A lysine in an exposed loop was the most distinctive residue of this site, because the starting antibody reached it from both chains at once. It belongs to the target, an AlpA family phage regulatory protein from Alkanindiges illinoisensis. The structures here were all predicted, and binding changes were judged from those models rather than at the bench.

Target sequence: MQHNTLPSGANIRFMRLPEVLARYPVSRSSWWRGIKAGQYPKPYKLSANVTAWLESDIESFLQSLANQQGAGHE

Starting antibody Fv: VH: EVQLVESGGGLVQPGGSLRLSCAASGFSIYYYAIHWVRQAPGKGLEWVGAIYSHYGSTNYADSVKGRFTISADTSKNTAYLQMNSLRAEDTAVYYCARGIGLSTNYPLAYWGQGTLVTVSS VL: DIQMTQSPSSLSASVGDRVTITCRASQVIDDELAWYQQKPGKAPKLLIYADDLLYSGVPSRFSGSGSGTDFTLTISSLQPEDFATYYCQQYYDLPFTFGQGTKVEIK

Backbone model:
Amino acid sequence: MQHNTLPSGANIRFMRLPEVLARYPVSRSSWWRGIKAGQYPKPYKLSANVTAWLESDIESFLQSLANQQGAGHE
Amino acid sequence: EVQLVESGGGLVQPGGSLRLSCAASGFSIYYYAIHWVRQAPGKGLEWVGAIYSHYGSTNYADSVKGRFTISADTSKNTAYLQMNSLRAEDTAVYYCARGIGLSTNYPLAYWGQGTLVTVSS
Amino acid sequence: DIQMTQSPSSLSASVGDRVTITCRASQVIDDELAWYQQKPGKAPKLLIYADDLLYSGVPSRFSGSGSGTDFTLTISSLQPEDFATYYCQQYYDLPFTFGQGTKVEIK
């Protein structure tokens, strides 16, 4: 599942799947199942054979997990 | 719990302007895209546009491009739909909605109650 | 833009009936198809997404199937509370687009 349109005005840096999984270490299959279920940010198709994630989407996702942990303490 | 509450609807003449608000609670609009969807009386649903505040990214349907502007104030956890140059065909109930996940292109799991905009002379 | 064509536009059925509603996309949308239920005066409610995933709290009598361009919502045993209008929606690309709706009336 992939975006077809990039967001406008963003500071754009892309991450390939190995870099994403280094940041959030789940299996490849779990990652793709989570995308289908809406749990993780969708990638962009940069070309026919190139799939990548916006670094900022990954950072926002990771930050949302940290906020969920922090919210339980307030 | 996730909640969205629209406000600001009303009666306006053609060519007029109106600003709708979408007050969010239970999540941060900084991390989740906010969508606007409208429904003309007795008609189906039409996507109007969206804002993803983390980037300041906005997207609009062609039918409203150049007339409507979506913005957000993350300190108030509130998104806005500024509607200018209103036409009779803009008459609708306007909903704000949030996707199930942290991307613009996810299904819309949470909806406000809607606010009616009537454009007539 | 991706056009979504929904059929039928309306139907009447009895409690306990099996109801099917179809939705066709004007291009391949993989499985990025959602179904919504809307009752008069209320906002739409998400029922199914990713073609066949049941949203939280939705009764199991609702199911989705299909792929690519052709999708079906099924209600296996219609209940009185299922009187509503149903919309399909693609979220494959912006602008999001919806089918015209199917009004389900209980006989």
């Amino acid at each position: 599942m992939q975006h077809n349109t990039l967001p406008s005005g963003a500071n754009i840096r892309f991450m390939r799947l190995p870099e994403v999984l280094a940041r959030y270490p789940v299996s490849r299959s779990s990652w793709w199942r989570g995308i289908k279920a809406g749990q993780y940010p969708k990638p962009y198709k940069l070309s026919a054979n190139v799939t990548a994630w916006l670094e900022s989407d990954i950072e926002s996702f990771l930050q949302s997990l940290a906020n969920q942990q922090g919210a339980g303490h307030e | 719990e996730v909640q969205l509450v629209e406000s600001g609807g009303g009666l306006v003449q053609p060519g007029g302007s109106l600003r709708l608000s979408c007050a969010a609670s239970g999540f941060s609009i900084y991390y989740y895209a906010i969508h606007w969807v409208r429904q003309a009386p007795g008609k189906g649903l039409e996507w109007v546009g969206a804002i993803y505040s983390h980037y300041g990214s906005t997207n609009y349907a062609d039918s409203v491009k150049g007339r409507f502007t979506i913005s957000a104030d993350t300190s108030k956890n509130t998104a806005y739909l500024q509607m200018n140059s209103l036409r009779a065909e803009d008459t609708a109930v306007y909903y704000c909605a949030r996707g199930i996940g942290l991307s613009t292109n996810y299904p819309l799991a949470y909806w406000g109650q809607g606010t009616l905009v009537t454009v007539s002379s | 833009d991706i056009q979504m064509t929904q059929s039928p536009s309306s139907l009447s059925a009895s409690v306990g009936d099996r109801v099917t509603i179809t939705c066709r996309a004007s291009q391949v949308i993989d499985d990025e198809l959602a179904w919504y239920q809307q009752k008069p005066g209320k906002a739409p409610k998400l029922l199914i997404y990713a073609d066949d995933l049941l949203y939280s709290g939705v009764p199991s009598r609702f199911s989705g199937s299909g792929s690519g361009t052709d999708f079906t919502l099924t209600i296996s045993s219609l209940q009185p509370e299922d009187f509503a209008t149903y919309y399909c929606q693609q979220y494959y690309d912006l602008p999001f687009t919806f089918g015209q709706g199917t009004k389900v009336e209980i006989k």

Numbering is sequential along each chain. Antibody residues are marked heavy-chain or light-chain, and unmarked residues belong to the target. The lysine was Lys42, held by light-chain Glu32 and by CDR-H3, which lay along the loop from Gly38 to Lys42. The light chain also covered Lys36 and Ala37 at the end of the preceding helix, while CDR-H1 and CDR-H2 faced a second helix running from Ser56 to Gln68. Each mutant was compared with its parent, the best design up to that point.

The first mutant combined heavy-chain Y55E + light-chain D31S. The CDR-H2 tyrosine had packed against Ser56 and hydrogen-bonded to it and to the Asp57 backbone, and the CDR-L1 aspartate had formed a salt bridge with Lys36. The pair underperformed in silico, and the model could not place the antibody with confidence. A glutamate near Asp57 may have been repelled, and serine could not keep the salt bridge, but either mutation could have been responsible.

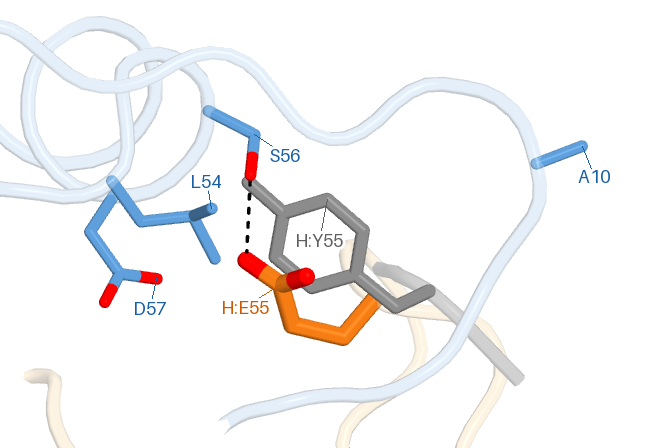
Heavy-chain Y55E near Leu54, Ser56 and Asp57, with the old side chain in gray, the new one in orange and the target's residues in blue. Each close-up shows one of several predicted models, with close polar atoms joined by dashes; the description keeps to bonds found in a majority of the models.

Heavy-chain I100T replaced a CDR-H3 isoleucine that only grazed Ala37 and Gly38. This mutant underperformed the parent, and its binding mode was uncertain. Threonine keeps the branched shape while being smaller and more polar, but such slight original contacts did not explain the loss.

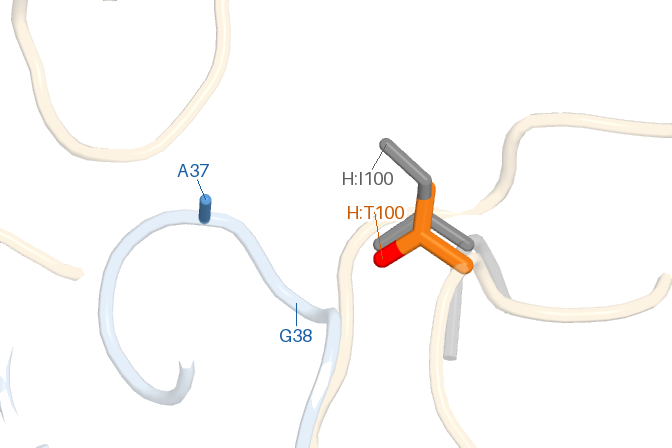
Heavy-chain I100T beside Ala37 and Gly38.

In CDR-H1, heavy-chain Y31D removed a tyrosine that rested on Ser60 and Gln63 and hydrogen-bonded to Asn67. It underperformed in silico, with no reliable docking. A short carboxylate probably could not cover the stretch of helix that the ring had spanned.

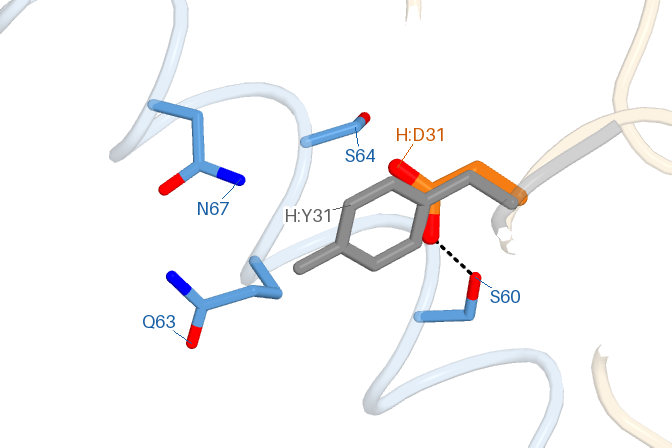
Heavy-chain Y31D facing Ser60, Gln63, Ser64 and Asn67.

Light-chain L53V shortened a CDR-L2 leucine that lay against Lys36 and Ala37. The parent outperformed it, and the mutant's placement was unclear. Valine may have lacked the reach to cover the alanine methyl and the aliphatic stem of the lysine.

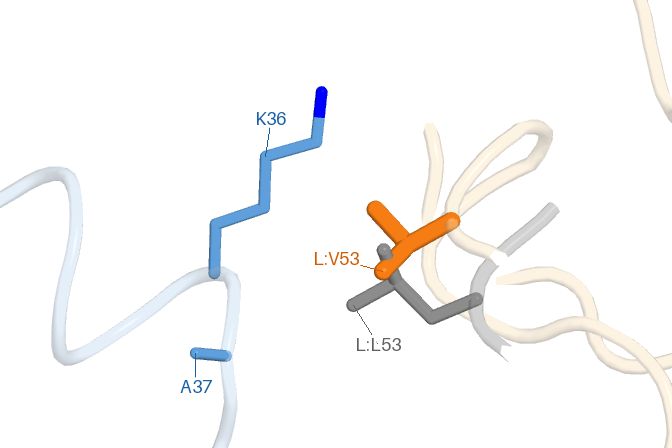
Light-chain L53V next to Lys36 and Ala37.

Nearby, light-chain A50Y put a large ring where a methyl group had touched Lys36. The result underperformed in silico and gave no trustworthy complex. With the alanine already against the target, a tyrosine plausibly crowded the lysine.

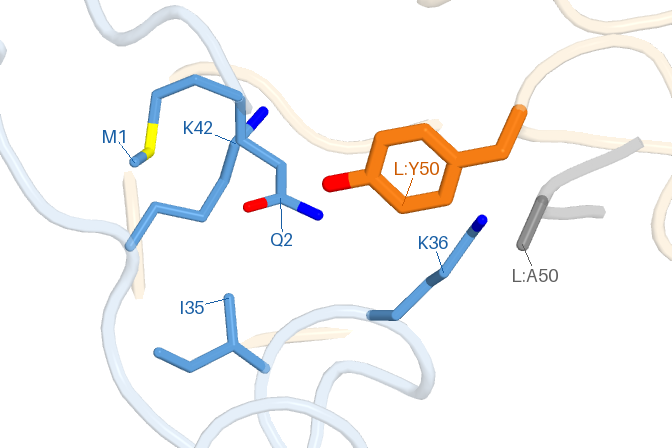
Light-chain A50Y with Ile35, Lys36, Lys42 and the target's N-terminal residues.

Heavy-chain S103I + Y106F removed hydroxyls from CDR-H3. The serine had hydrogen-bonded to His3, while the tyrosine had bonded to the backbone of Ile35 and Tyr40 and packed against Gly38 and Lys42. This mutant also underperformed, without a well-defined pose. Lost polar contacts or the bulk of isoleucine could have accounted for that, and this mutant alone could not separate them.

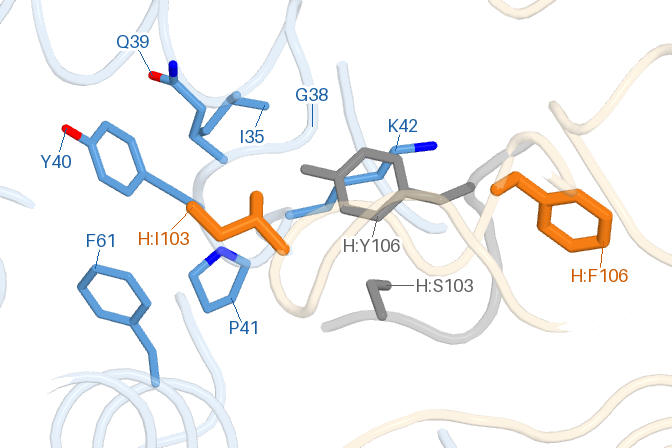
Heavy-chain S103I + Y106F laid onto the parent's pose, near Ile35, the Gly38 to Lys42 loop and Phe61.

Heavy-chain H54Y exchanged a CDR-H2 histidine that both packed on and hydrogen-bonded to Ser60. The mutant outperformed in silico and became the parent. The tyrosine gave up the hydrogen bond but lay across both Ser56 and Ser60. Elsewhere, heavy-chain Tyr31 gained contact with Ser64, and heavy-chain Asn105 lost its packing on His3. Serines one turn apart leave a low, open helix face, which a broader ring probably covered better.

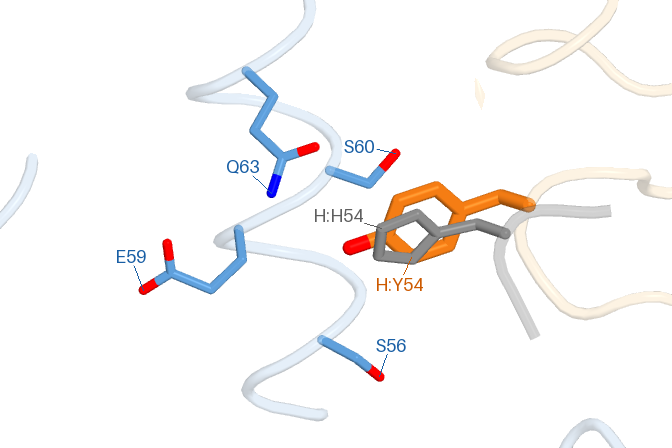
Heavy-chain H54Y against Ser56, Glu59, Ser60 and Gln63.

Heavy-chain S103L enlarged a serine that, in this parent, only brushed Lys42. It underperformed by a wide margin, and no dependable complex emerged. So faint a contact did not explain the drop. Since isoleucine here had also been part of an unsuccessful mutant, the loop may need a small or polar residue at this position.

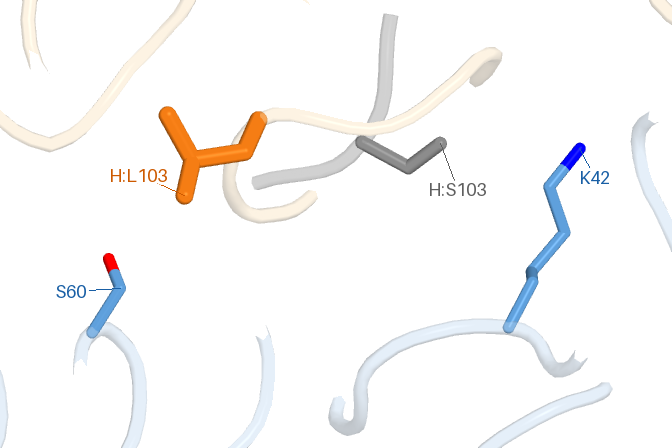
Heavy-chain S103L near Lys42 and Ser60.

Heavy-chain L102T + light-chain E32D trimmed a leucine that packed on Phe61 and a glutamate that formed a salt bridge with Lys42. The mutant performed on a par with the parent in silico and was not kept. The threonine made only glancing contact with Pro41, Phe61 and Ser64, and the aspartate fell short of a salt bridge, just grazing Met1 and Lys42. Either both contacts were dispensable or the two mutations offset each other.

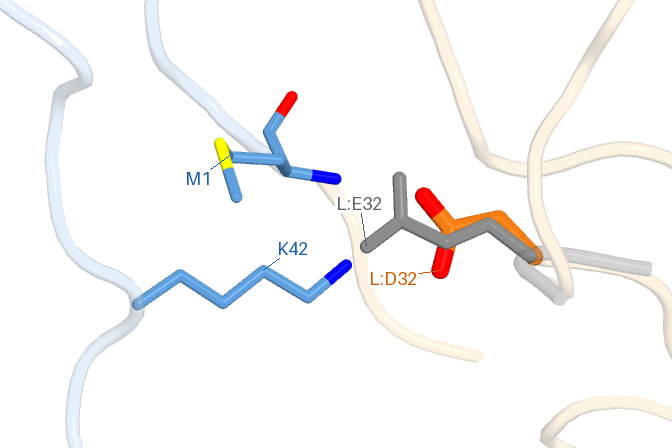
Light-chain E32D beside Met1 and Lys42.

Heavy-chain Y31L replaced the tyrosine that now hydrogen-bonded to Gln63 and packed along Gln63, Ser64 and Asn67. It underperformed the parent. Leucine still touched Gln63 and Ser64 but lost the hydrogen bond and no longer reached Asn67, and heavy-chain Tyr106 lost its bond to the Ile35 backbone. Together with the aspartate result, this suggested that the position needed the length of tyrosine, and perhaps its hydroxyl, beyond simple hydrophobicity.

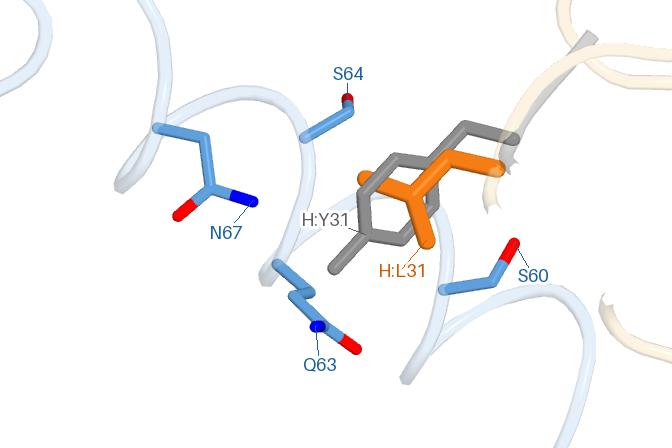
Heavy-chain Y31L along Ser60, Gln63, Ser64 and Asn67.

Heavy-chain Y106F was then tested alone, deleting the hydroxyl that bonded to the backbone of Ile35 and Tyr40. Performance in silico was essentially unchanged, and the parent stayed. Phenylalanine preserved the packing on Gly38 and Lys42, so the hydroxyl apparently added little net benefit, perhaps because its bonds only repaid the cost of shedding water. That cast suspicion on heavy-chain S103I in the earlier pair, although the parent had since changed.

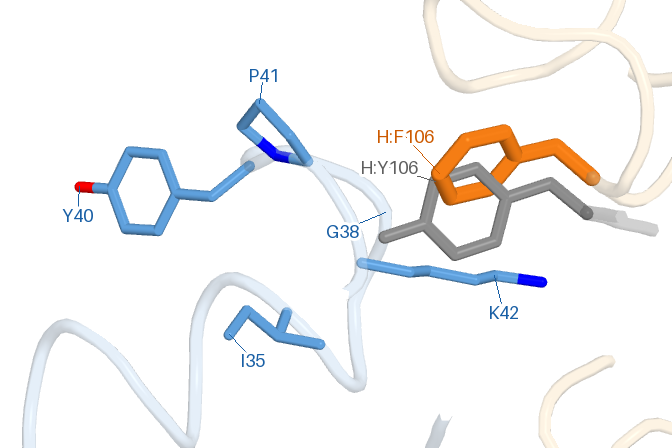
Heavy-chain Y106F among Ile35, Gly38, Tyr40, Pro41 and Lys42.

Heavy-chain Y54L swapped the ring lying over Ser56 and Ser60 for a branched aliphatic side chain. The mutant underperformed badly and could not be docked with any certainty. Histidine had served here and tyrosine had served better, so this shallow surface seemed to prefer a flat ring with a polar edge.

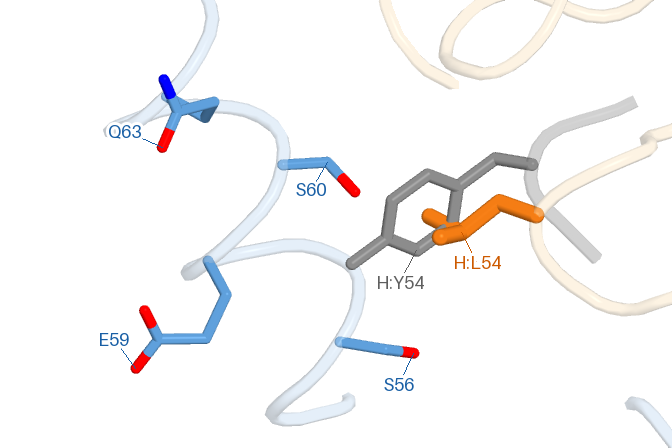
Heavy-chain Y54L over Ser56, Glu59, Ser60 and Gln63.

Heavy-chain G101Y added a side chain to a CDR-H3 glycine that lightly touched Gly38. It fell far below the parent in silico, leaving the binding mode unresolved. Two glycines let their backbones approach closely, and a tyrosine probably blocked that approach or distorted the antibody loop.

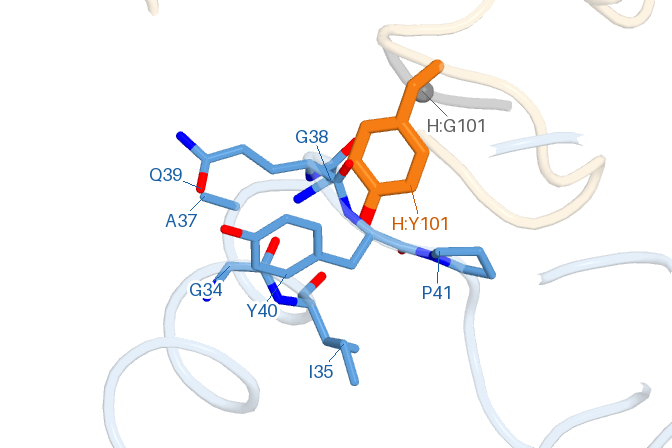
Heavy-chain G101Y laid onto the parent's pose, against the target segment from Gly34 to Pro41.

Heavy-chain Y55S cut back a tyrosine that packed against Pro7, Ala10, Leu54 and Ser56, and hydrogen-bonded to Ser56 and to both the side chain and backbone of Asp57. The mutant underperformed sharply, and the model found no convincing placement. Serine retained a hydroxyl but presumably could neither deliver it to those partners nor fill the space between them. Loss of the same ring may also have hurt the earlier glutamate mutant.

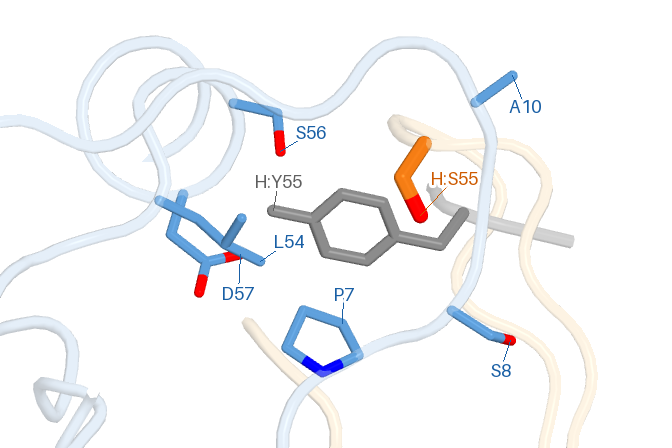
Heavy-chain Y55S near Pro7, Ala10, Leu54, Ser56 and Asp57.

Heavy-chain I100T + light-chain Y49V altered two residues facing Ala37. The isoleucine had only skimmed Ala37 and Gly38, whereas the framework tyrosine had packed on Ala37 and hydrogen-bonded to its backbone. The pair outperformed in silico by a large margin and became the parent. Valine kept the Ala37 packing, threonine packed on Gly38 and bonded to its backbone, and heavy-chain Gly101 gained a backbone-to-backbone hydrogen bond with Gly38.

Removing the bulky tyrosine may have let CDR-H3 settle against the loop, where the threonine hydroxyl could find a partner. That would fit the poor showing of heavy-chain I100T alone. However, that test predated heavy-chain H54Y, and light-chain Y49V was never tried singly, so neither mutation could claim the gain.

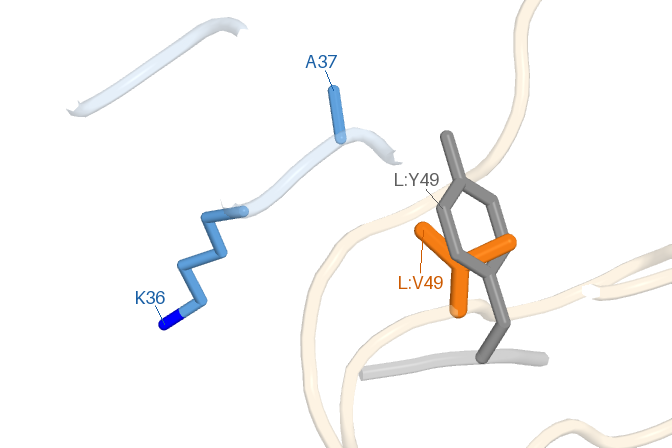
Light-chain Y49V beside Lys36 and Ala37.

Heavy-chain L102T came next by itself, replacing a leucine that now pressed against Ser60, Phe61 and Ser64. It outperformed the parent in silico and was carried forward. Threonine made only light contact with those residues and Pro41, so no new interaction explained the improvement. A smaller side chain may have eased crowding in the more closely seated loop. Its earlier neutral result could have reflected either the different parent or a cost from light-chain E32D.

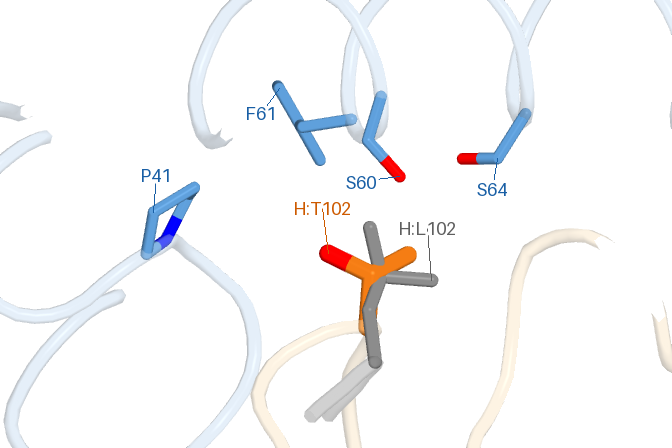
Heavy-chain L102T near Pro41, Ser60, Phe61 and Ser64.

Heavy-chain Y31T + Y52Q removed two tyrosines, the first lying along Ser60, Gln63, Ser64 and Asn67 and the second hydrogen-bonded to Ser60. The mutant underperformed in silico. Threonine kept much of the packing and bonded to Ser60 through its own backbone, but missed Asn67, while glutamine scarcely reached Ser60. New contacts from heavy-chain Tyr54 to Glu59 and from light-chain Glu32 to the Met1 backbone evidently did not compensate. Reduced coverage of the helix was a likely cause, though the blame could not be divided.

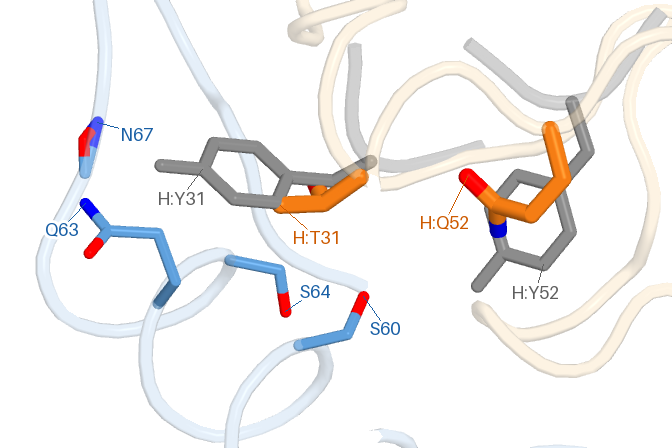
Heavy-chain Y31T + Y52Q facing Ser60, Gln63, Ser64 and Asn67.

Heavy-chain Y31S + Y54S replaced the ring spanning Ser60 to Asn67 and the ring covering Ser56 and Ser60. The parent outperformed this mutant by far. Heavy-chain Ser31 hydrogen-bonded with Ser60 and touched Ser64, but heavy-chain Ser54 made almost no contact. Heavy-chain Tyr55 lost its hold on Ser56 and its bond to the Asp57 backbone, packing against Asp57 instead. Heavy-chain Tyr32 gained contact with Ser64 and light-chain Asp31 formed a salt bridge with Lys36, yet neither rescued the mutant. The rings probably supported one another along the helix in a way that small polar residues could not reproduce.

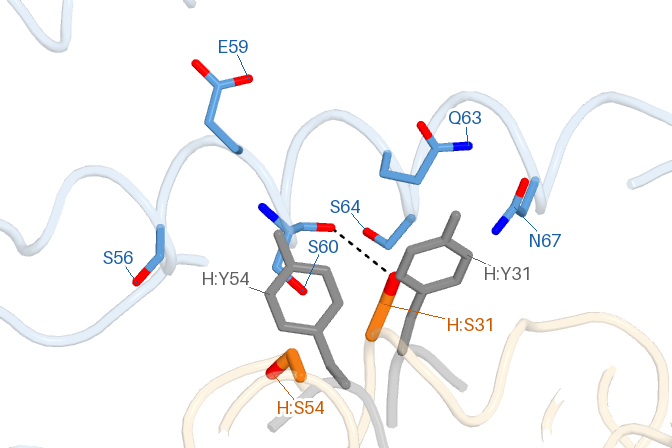
Heavy-chain Y31S + Y54S along the target helix from Ser56 to Asn67.

The best design overall carried heavy-chain H54Y + I100T + L102T and light-chain Y49V. It far outperformed the starting antibody in silico, and its interface was predicted with confidence.

Final antibody Fv: VH: EVQLVESGGGLVQPGGSLRLSCAASGFSIYYYAIHWVRQAPGKGLEWVGAIYSYYGSTNYADSVKGRFTISADTSKNTAYLQMNSLRAEDTAVYYCARGTGTSTNYPLAYWGQGTLVTVSS VL: DIQMTQSPSSLSASVGDRVTITCRASQVIDDELAWYQQKPGKAPKLLIVADDLLYSGVPSRFSGSGSGTDFTLTISSLQPEDFATYYCQQYYDLPFTFGQGTKVEIK

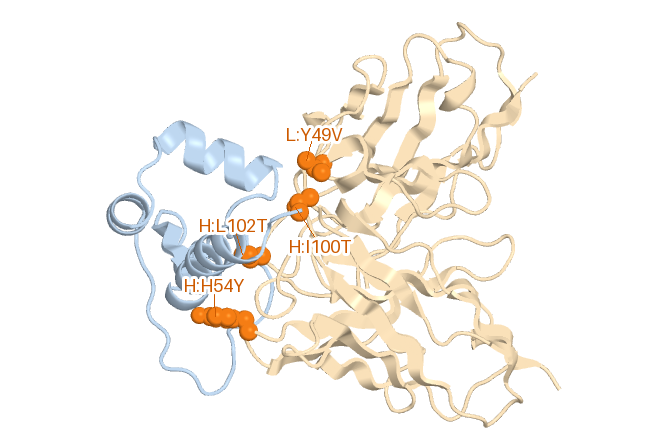
The final complex, with the target in pale blue, the antibody in pale orange and the side chains that differ from the start as orange spheres.

Taken together, the predictions favored broad aromatic coverage of the serine-rich helix. Heavy-chain Tyr31 spanned Ser60 to Asn67, heavy-chain Tyr54 covered Ser56 and Ser60, and heavy-chain Tyr55 reached Pro7, Ser56 and Asp57, with heavy-chain Tyr52 bonding to Ser60. Every mutant that put an aliphatic, acidic or small polar residue in place of one of these rings underperformed.

Around the Gly38 loop, the models favored small side chains and backbone hydrogen bonding: heavy-chain Thr100 in combination with light-chain Val49, then heavy-chain Gly101, Thr102 and Ser103. Heavy-chain position 106 accepted either tyrosine or phenylalanine against Gly38 and Lys42. At Lys36 and Ala37, the preferred fit came from light-chain Ala50 and Leu53. Light-chain Asp52 and Glu32 paired with Lys36 and Lys42, although neither salt bridge was tested alone. For predicted binding, the changes to avoid were added bulk at heavy-chain positions 101 and 103 or light-chain position 50, a shorter side chain at light-chain position 53, and loss of the tyrosines along the helix.